# Fitting a nanobody to a histidine phosphatase family protein

A tryptophan, seated in a helix beside a phenylalanine, was the landmark of this site. The target was a histidine phosphatase family protein from Williamsia herbipolensis, possibly a single domain of it.

Target sequence: MRFGAESSDLDDRGRRDARTLGESLGAVPDVVLSGPEASVRQTARALGERVHVVPELRSVDLGSWTGRLPEDIPVEALALWFSDVTSTPHGGESVAAFVARVAAWFAHHIGSPAEAPSTPPPPSTVVVVAKPVVQAVVAHLGTAGVAGYFAVDVRPASLHTVSGGIVRAGL

Starting nanobody: QVQLQESGGGLVQPGGSLRLSCAASGSTSSIALMGWYRQAPGKQRELVAAITTSGSTYYADSVKGRFTISRDNAKNTVYLQMNSLKPEDTAVYYCTATGKTPERMYWGQGTQVTVSS

Predicted complex (target, then binder):
Amino acid sequence: MRFGAESSDLDDRGRRDARTLGESLGAVPDVVLSGPEASVRQTARALGERVHVVPELRSVDLGSWTGRLPEDIPVEALALWFSDVTSTPHGGESVAAFVARVAAWFAHHIGSPAEAPSTPPPPSTVVVVAKPVVQAVVAHLGTAGVAGYFAVDVRPASLHTVSGGIVRAGL
Amino acid sequence: QVQLQESGGGLVQPGGSLRLSCAASGSTSSIALMGWYRQAPGKQRELVAAITTSGSTYYADSVKGRFTISRDNAKNTVYLQMNSLKPEDTAVYYCTATGKTPERMYWGQGTQVTVSS
């Protein structure tokens, strides 16, 4: 598997996973939002005909690592990436910057989790994003914060509920 | 899910040797890199050695020539042979594995290595 694979079109397995996810939702959501990647948009269209693309929900910018195999990356650069959330060994976004970008968007558009218990339920929203974006949201909401990013386990084509749910494209 | 089990730590005199082992279990086909980090009290974790599935290795300057990392792909196990141990090698040693995607790193529980007379 190459870094940045979510920018590619879905393959046959990915298309099957997206169809299964759409069937598992049951009801059509009130709002469908999508990250901008090709596979993510294709997954989102399986959930509804009108999909609004949100550029701020793009996956982490992996810079010069995009399209490369992990085996082709110097081991010390890989180790730095996983051990220092502020590092940019690829020249793209750090984990910290990526999580901050995603978290800021959710805080502005979906509302604060800290206030959720005292407000009426919002309309159902499905947000379809690449796996790293789900990791960013889960890490941001967790007690460890950004430091927990790499420990978050996100299953392909999984559903995570945050004020209406988060849906990840299968790869 | 990948789980990592370290073994082989302990107390040893300066100049001595220890061999650490780390067995990986679970979804091991997704592992691209395995390695060892160490953390001494009050210090940051540092990469000690790493090895890819193809056998490419990395060593920190502080351990080159004294430590050797090797891998048994059939057993999904990596080894760290530590020779000519020094008191500054005293630390908790953590086995790590990284997946074939840049999002996931697995850590063992750690094993204590103490080098003292």

All structures and outcomes here came from computation, and none from experiment. Each round edited the best nanobody so far, called the working design, and was compared with it. Residues were numbered sequentially along each chain, rather than by an antibody scheme.

## Round 1: K100I

We begin in the nanobody's CDR3, where K100I was predicted to be deleterious. The edit replaced a long, charged side chain with a branched hydrocarbon. Neither version had a reliable pose, so contacts could not explain the result. The starting sequence remained the working design.

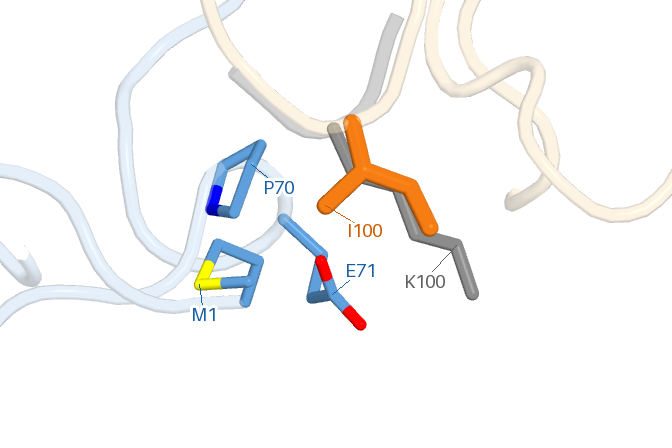
K100I, with the old side chain in gray, the new one in orange, and target residues Met1, Pro70 and Glu71 in blue. In every panel, a dashed line is a polar contact in that particular model; some don't hold up in repeat predictions, and the text doesn't count them.

## Round 2: A32L

For A32L, in CDR1, the predicted effect was strongly positive. The nanobody now had a credible pose, with Leu32 resting against the target's Pro70, Glu71 and Leu78. Leucine reaches farther than alanine and probably supplied a hydrophobic anchor on this helical surface. The edit was carried forward.

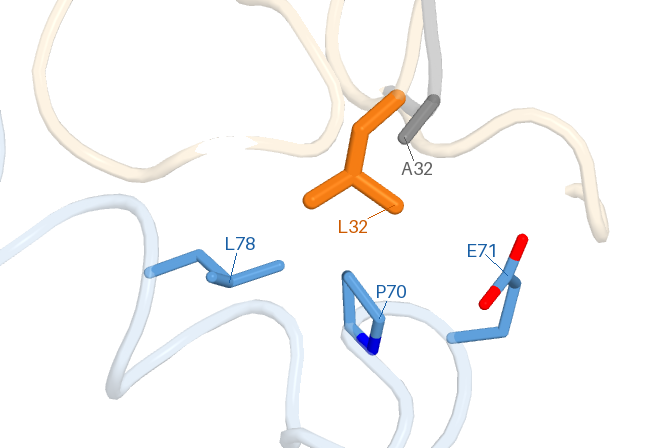
A32L beside target residues Pro70, Glu71 and Leu78.

## Round 3: Y58K

Y58K, in CDR2, was predicted to be neutral. Tyrosine had covered the target's Val75, Glu76 and Ala79, whereas lysine kept only Val75. Elsewhere, the nanobody's Leu47 left Ala79, while its Arg104 gained a hydrogen bond to the target's Phe150 backbone. Losses and gains may have balanced. Tyrosine stayed.

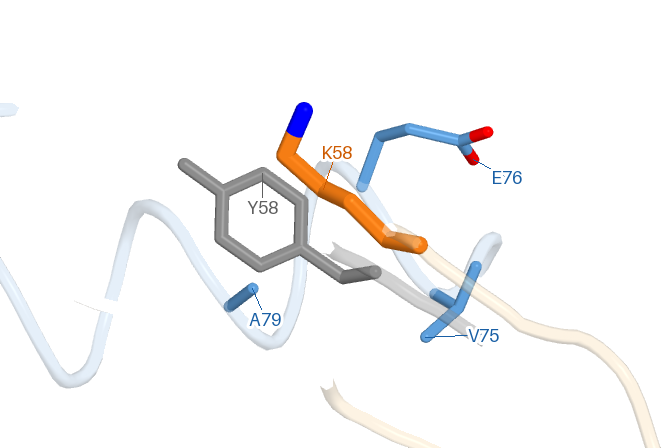
Y58K near target residues Val75, Glu76 and Ala79.

## Round 4: L32F

Back in CDR1, L32F had a negative predicted effect. The ring still met the target's Pro70 and Leu78 but lost Glu71, and a new contact from the nanobody's Thr101 to Met1 did not compensate. Leucine's shape apparently suited this spot better than a broad, flat ring, and it was retained.

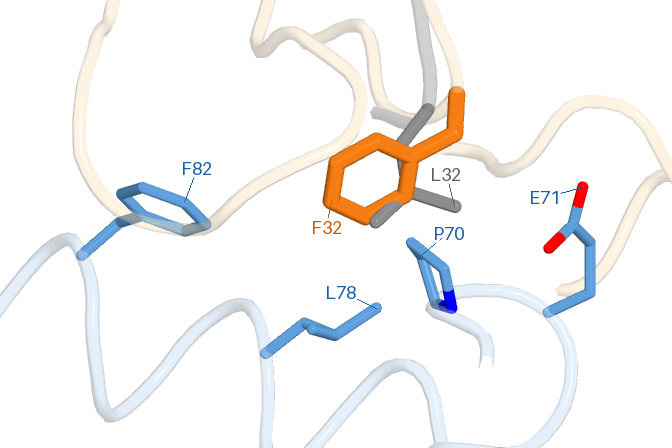
L32F among target residues Pro70, Glu71, Leu78 and Phe82.

## Round 5: E103T and M105Y

Together, the CDR3 edits E103T and M105Y were predicted to be strongly deleterious. Glu103 had touched the target's Gln135 and Tyr149, bonding to Gln135 through its backbone. Met105 had lain against Phe82 and Phe150, with a backbone-to-backbone hydrogen bond to the latter. The variant had no dependable pose and was dropped. Tyrosine may have crowded methionine's place, but neither edit was tested alone.

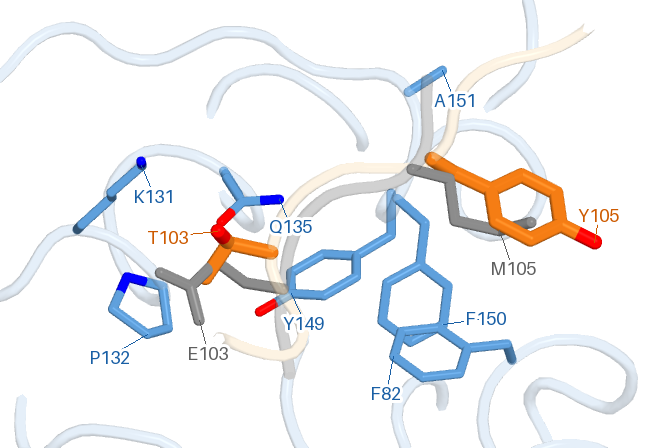
E103T and M105Y with target residues including Phe82, Gln135, Tyr149 and Phe150.

## Round 6: E103F

E103F was predicted to be beneficial. The backbone hydrogen bond to the target's Gln135 survived, while the side chain exchanged Gln135 and Tyr149 for Phe3, Leu62, Phe82 and Phe150. Such nonpolar surroundings would be expected to favor a ring over a carboxylate, which is costly to strip of water. Phe103 entered the working design.

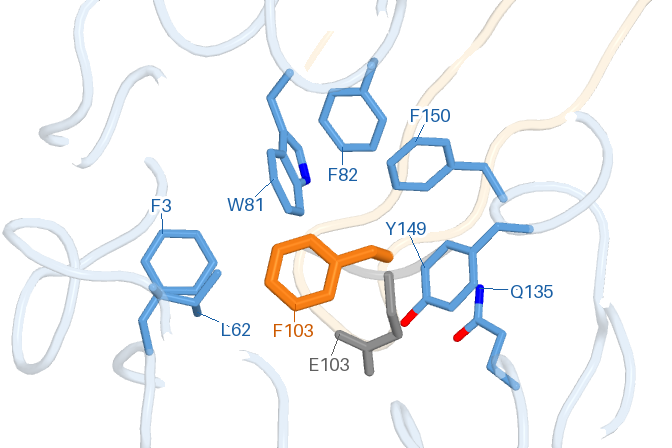
E103F with target residues including Phe3, Leu62, Phe82 and Phe150.

## Round 7: Y58N, F103D and R104L

The predicted effect of combining Y58N, F103D and R104L was negative. Asn58 traded the target's Ala79 for Glu76. Asp103 kept the bond to Gln135 but packed only against Pro132, and Leu104 lost arginine's hydrogen bond to the Ala151 backbone. The nanobody's Leu47 and Met105 also lost packing. Giving up the ring was a plausible cause, though not an isolated one. The set was discarded.

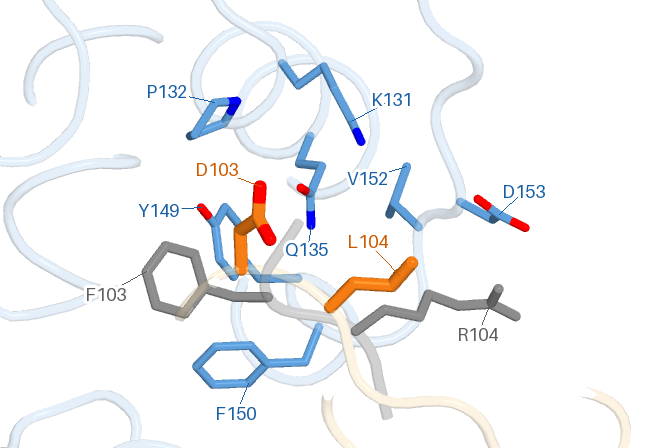
F103D and R104L near target residues including Pro132, Gln135 and Asp153.

## Round 8: T57S and K100R

T57S with K100R came out neutral in the prediction. In CDR2, serine only grazed the target's Val75, as threonine had. Arginine preserved lysine's salt bridge to Glu71 but lost its packing there and on Pro70, while the nanobody's Pro102 gained contact with Trp81. Both edits largely conserved the chemistry, and neither was adopted.

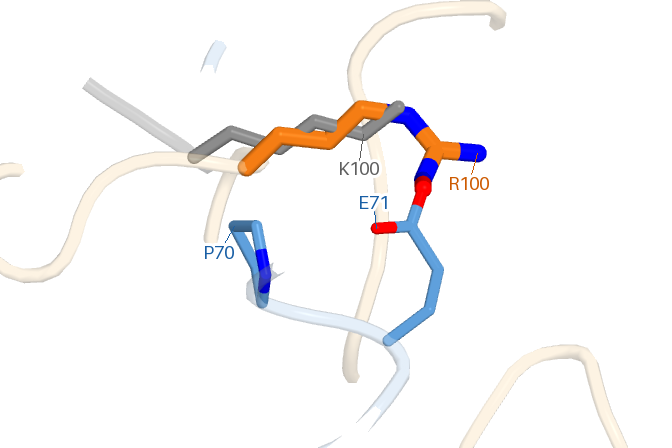
K100R beside target residues Pro70 and Glu71.

## Round 9: K100Y

K100Y was predicted to make no appreciable difference. Tyrosine gave up the salt bridge to the target's Glu71, but lay against Met1, Phe3 and Pro70 and hydrogen-bonded to the Met1 backbone. These contacts seemed a fair exchange for the charge pair. Lysine remained.

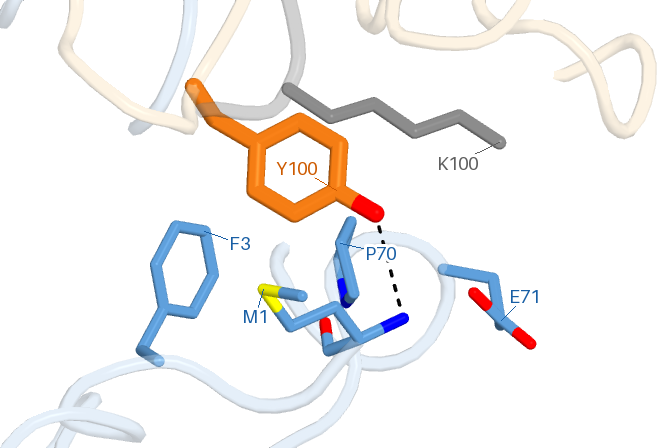
K100Y with target residues Met1, Phe3, Pro70 and Glu71.

## Round 10: K100T

The prediction for K100T was deleterious. Threonine lost the salt bridge to the target's Glu71 and merely brushed Met1, Phe3 and Pro70. Taken with isoleucine, arginine and tyrosine, this suggested that the position needed reach, which short, beta-branched side chains lack. The working design was unchanged.

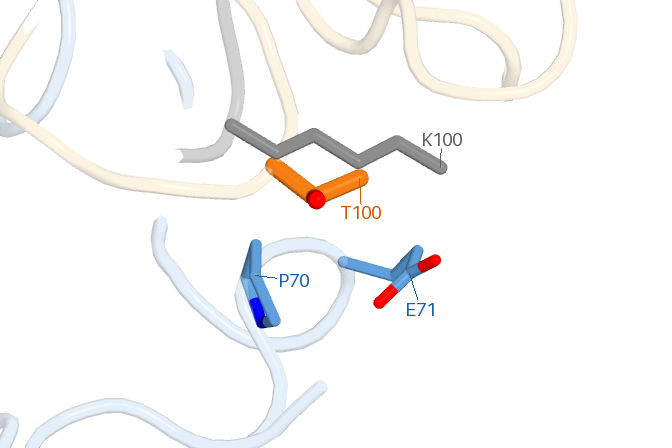
K100T near target residues Pro70 and Glu71.

## Round 11: Y58L, P102L and R104N

Y58L, P102L and R104N jointly had a positive predicted effect. Pro102 had scarcely reached the target's Gln135, whereas Leu102 nestled among Phe3, Leu62, Trp65, Trp81 and Phe82. It also made a backbone hydrogen bond to Trp81, and leucine, unlike proline, has an amide hydrogen to offer. Asn104 exchanged arginine's contacts with Ala151 and Asp153 for hydrogen bonds to Lys131 and the backbones of Phe150 and Val152. Leu58 kept Val75 and swapped Ala79 for Glu76.

Around them, the nanobody's Phe103 now met Val60, Pro132 and Tyr149, and its Leu47 and Lys100 lost some packing. Filling the aromatic pocket probably helped, but the credit belonged to the set, which was carried forward whole.

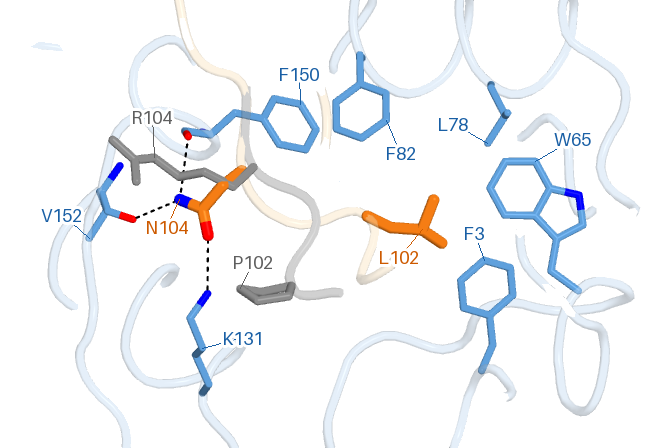
P102L and R104N, with the old binder laid onto the new pose, near target residues including Phe3, Trp65, Lys131 and Phe150.

## Round 12: S56N, L102D and F103T

S56N, L102D and F103T were predicted to be deleterious as a group. Asn56, in CDR2, still touched the target's Val75. Asp102 lost Trp65 and Phe82, Thr103 lost Val60 and Tyr149, and the nanobody's Lys100 lost its salt bridge. The backbone bonds to Trp81 and Gln135 persisted, so poorer nonpolar packing and a charge in the pocket were likely costs. None of the edits was kept.

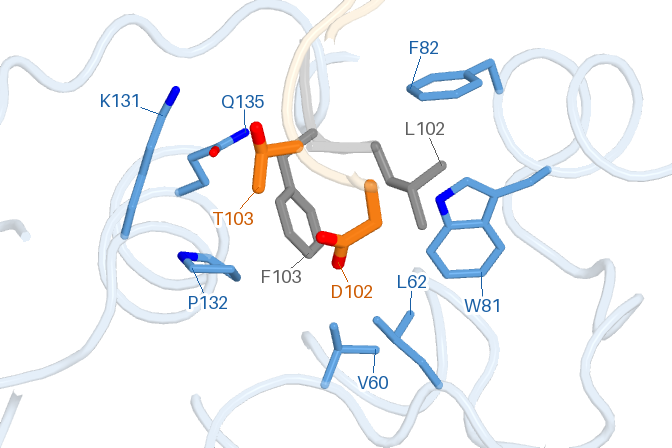
L102D and F103T with target residues including Val60, Leu62, Trp81 and Pro132.

## Round 13: L32E, T52I and L58Y

For L32E, T52I and L58Y, the predicted effect was sharply negative. Glu32 lost the target's Leu78 and brought a negative charge close to Glu71, whose salt bridge with the nanobody's Lys100 disappeared. In CDR2, Ile52 and Tyr58 kept their predecessors' partners, although Ser56 left Val75. Charge repulsion was the likeliest explanation, but it was not tested separately. The working design stood.

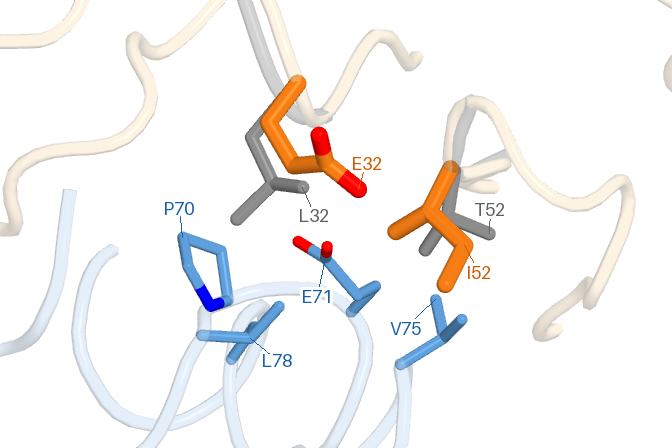
L32E and T52I beside target residues Pro70, Glu71, Val75 and Leu78.

## Round 14: T52P, L58F and F103L

The combination of T52P, L58F and F103L was predicted to be deleterious. Pro52 and Phe58 stayed on the target's Val75, while Leu103 traded Val60 and Tyr149 for Lys131 and Gln135. The nanobody's Leu102 also lost packing against Leu62 and Trp81, and Ser56 left Val75. The ring at 103 may have helped seat its neighbor. These edits were set aside.

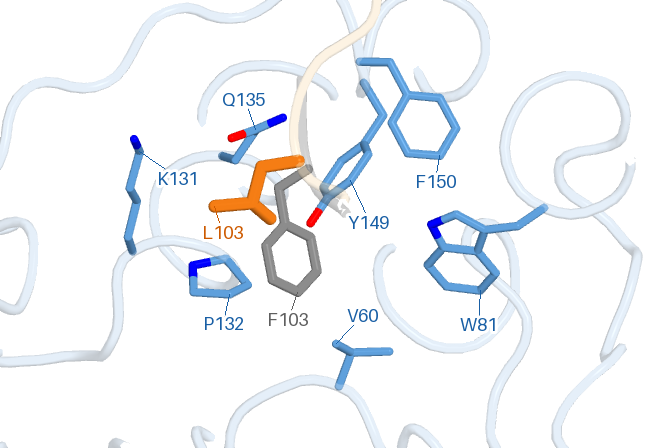
F103L with target residues including Val60, Pro132, Gln135 and Tyr149.

## Round 15: T98G and G99T

At the start of CDR3, T98G and G99T were predicted to be beneficial. Thr98 had rested on the target's Phe82, which both new residues only skimmed. In CDR1, Leu33 gained contact with Phe82 and Leu32 lost Glu71. The contacts did not clearly explain the gain, though moving the flexible glycine may have let the loop settle differently. Both edits were adopted.

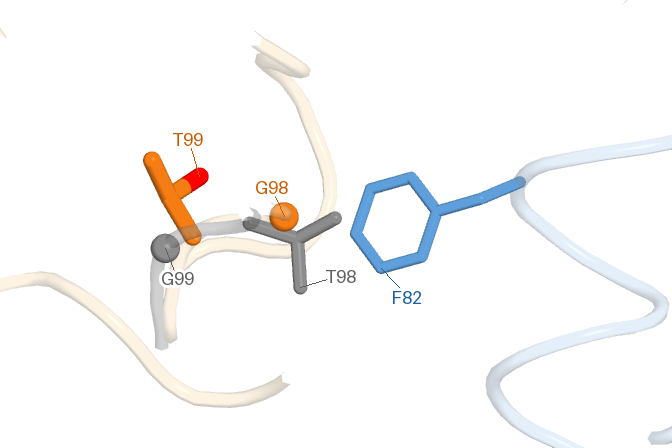
T98G and G99T beside target residue Phe82.

## Round 16: A50R and L58R

In CDR2, A50R and L58R had a strongly negative predicted effect. Ala50 had been at the fringe of the target's Val75, and Leu58 had covered Val75 and Glu76. The nanobody took a different pose, with Arg50 against Ser83 and Arg58 in a salt bridge with Asp84. That charge pair apparently could not repay the loss of the earlier fit, and the edits were dropped.

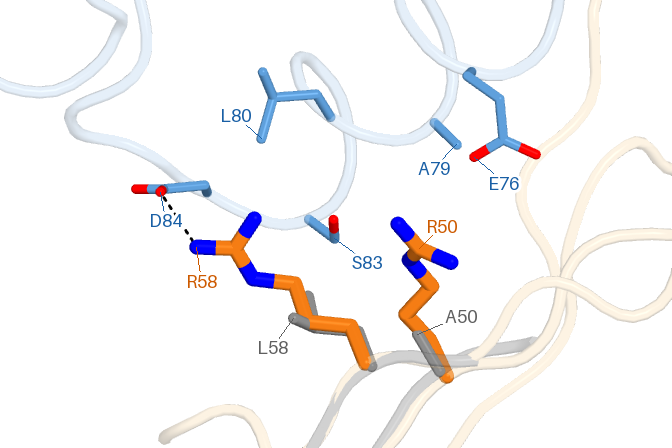
A50R and L58R, with the old binder laid onto the new pose, near target residues including Glu76, Ser83 and Asp84.

## Round 17: L102W

L102W was predicted to be highly deleterious. Tryptophan kept the target's Phe3, Leu62 and Trp81, including the backbone bond, but lost Trp65. The nanobody's Phe103 also left Val60, although Leu32 regained Glu71. The indole was probably too bulky to sit as leucine did, so Leu102 stayed.

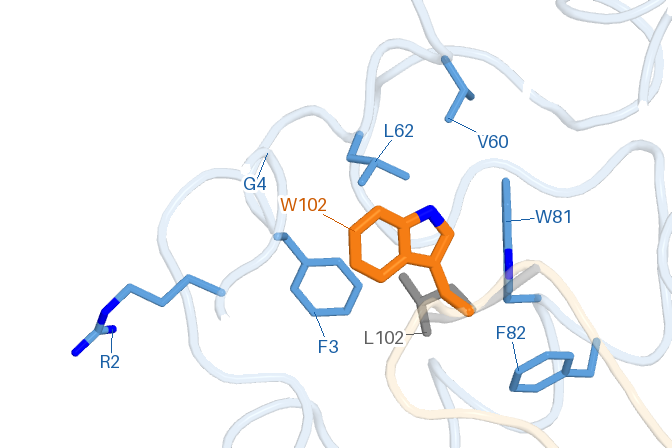
L102W among target residues including Phe3, Val60, Leu62 and Trp81.

## Round 18: L33D, L102Y and N104I

With L33D, L102Y and N104I, the prediction was strongly negative, and no trustworthy pose remained. Leu33 had covered the target's Leu78 and Phe82, Leu102 had filled the pocket by Trp81, and Asn104 had bonded to the backbones of Phe150 and Val152. Added charge, extra bulk or the missing amide could each have contributed. The variant was not kept.

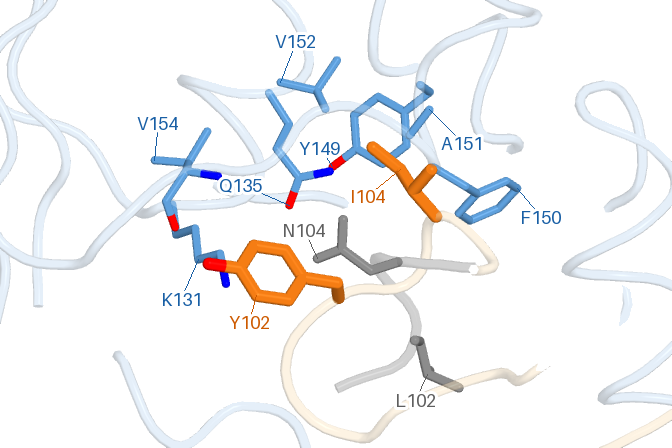
L102Y and N104I, laid onto the earlier design's pose, near target residues including Tyr149, Phe150 and Val152.

## What this target wanted from a binder

The best design overall came from round 15 and carried A32L, Y58L, T98G, G99T, P102L, E103F and R104N. It was predicted to be far better than the start, with a confidently modelled interface.

Final nanobody: QVQLQESGGGLVQPGGSLRLSCAASGSTSSILLMGWYRQAPGKQRELVAAITTSGSTLYADSVKGRFTISRDNAKNTVYLQMNSLKPEDTAVYYCTAGTKTLFNMYWGQGTQVTVSS

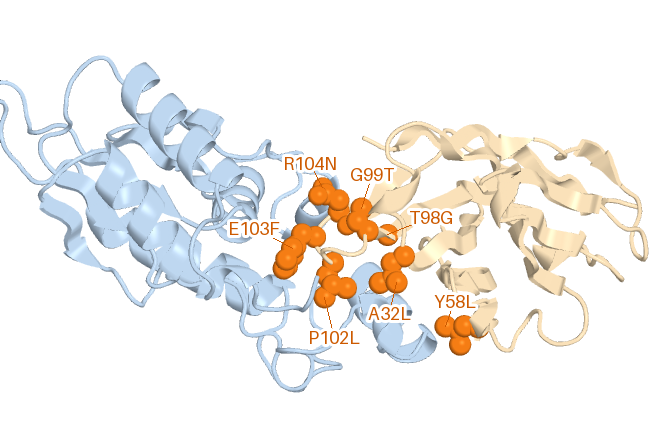
The final complex, with the target in pale blue, the binder in pale orange, and side chains that differ from the start as orange spheres.

In CDR1, the predictions favored leucine at 32, against the target's Pro70 and Leu78, with Leu33 alongside on Leu78 and Phe82. In CDR3, they favored leucine at 102, among Phe3, Leu62, Trp65 and Trp81, and phenylalanine at 103, against Val60, Pro132 and Tyr149. The nanobody's Asn104 and Met105 held the target's backbone around Phe150, and Met105 also packed against Phe82 and Phe150. Of these choices, only Leu32 and Phe103 were shown to help as single edits.

At the nanobody's position 100, a long side chain was preferred, whether it paired with Glu71 or packed nearby. CDR2 covered Val75 and tolerated some variation, while Gly98 and Thr99 were favored as a pair.

The predictions disfavored a phenylalanine at 32, a tryptophan at 102 and beta-branched residues at 100. Variants with an acid at 32, 33, 102 or 103 also fared worse, as did paired arginines at 50 and 58. Above all, the modelled site rewarded well-sized hydrophobic side chains, supported by backbone hydrogen bonds.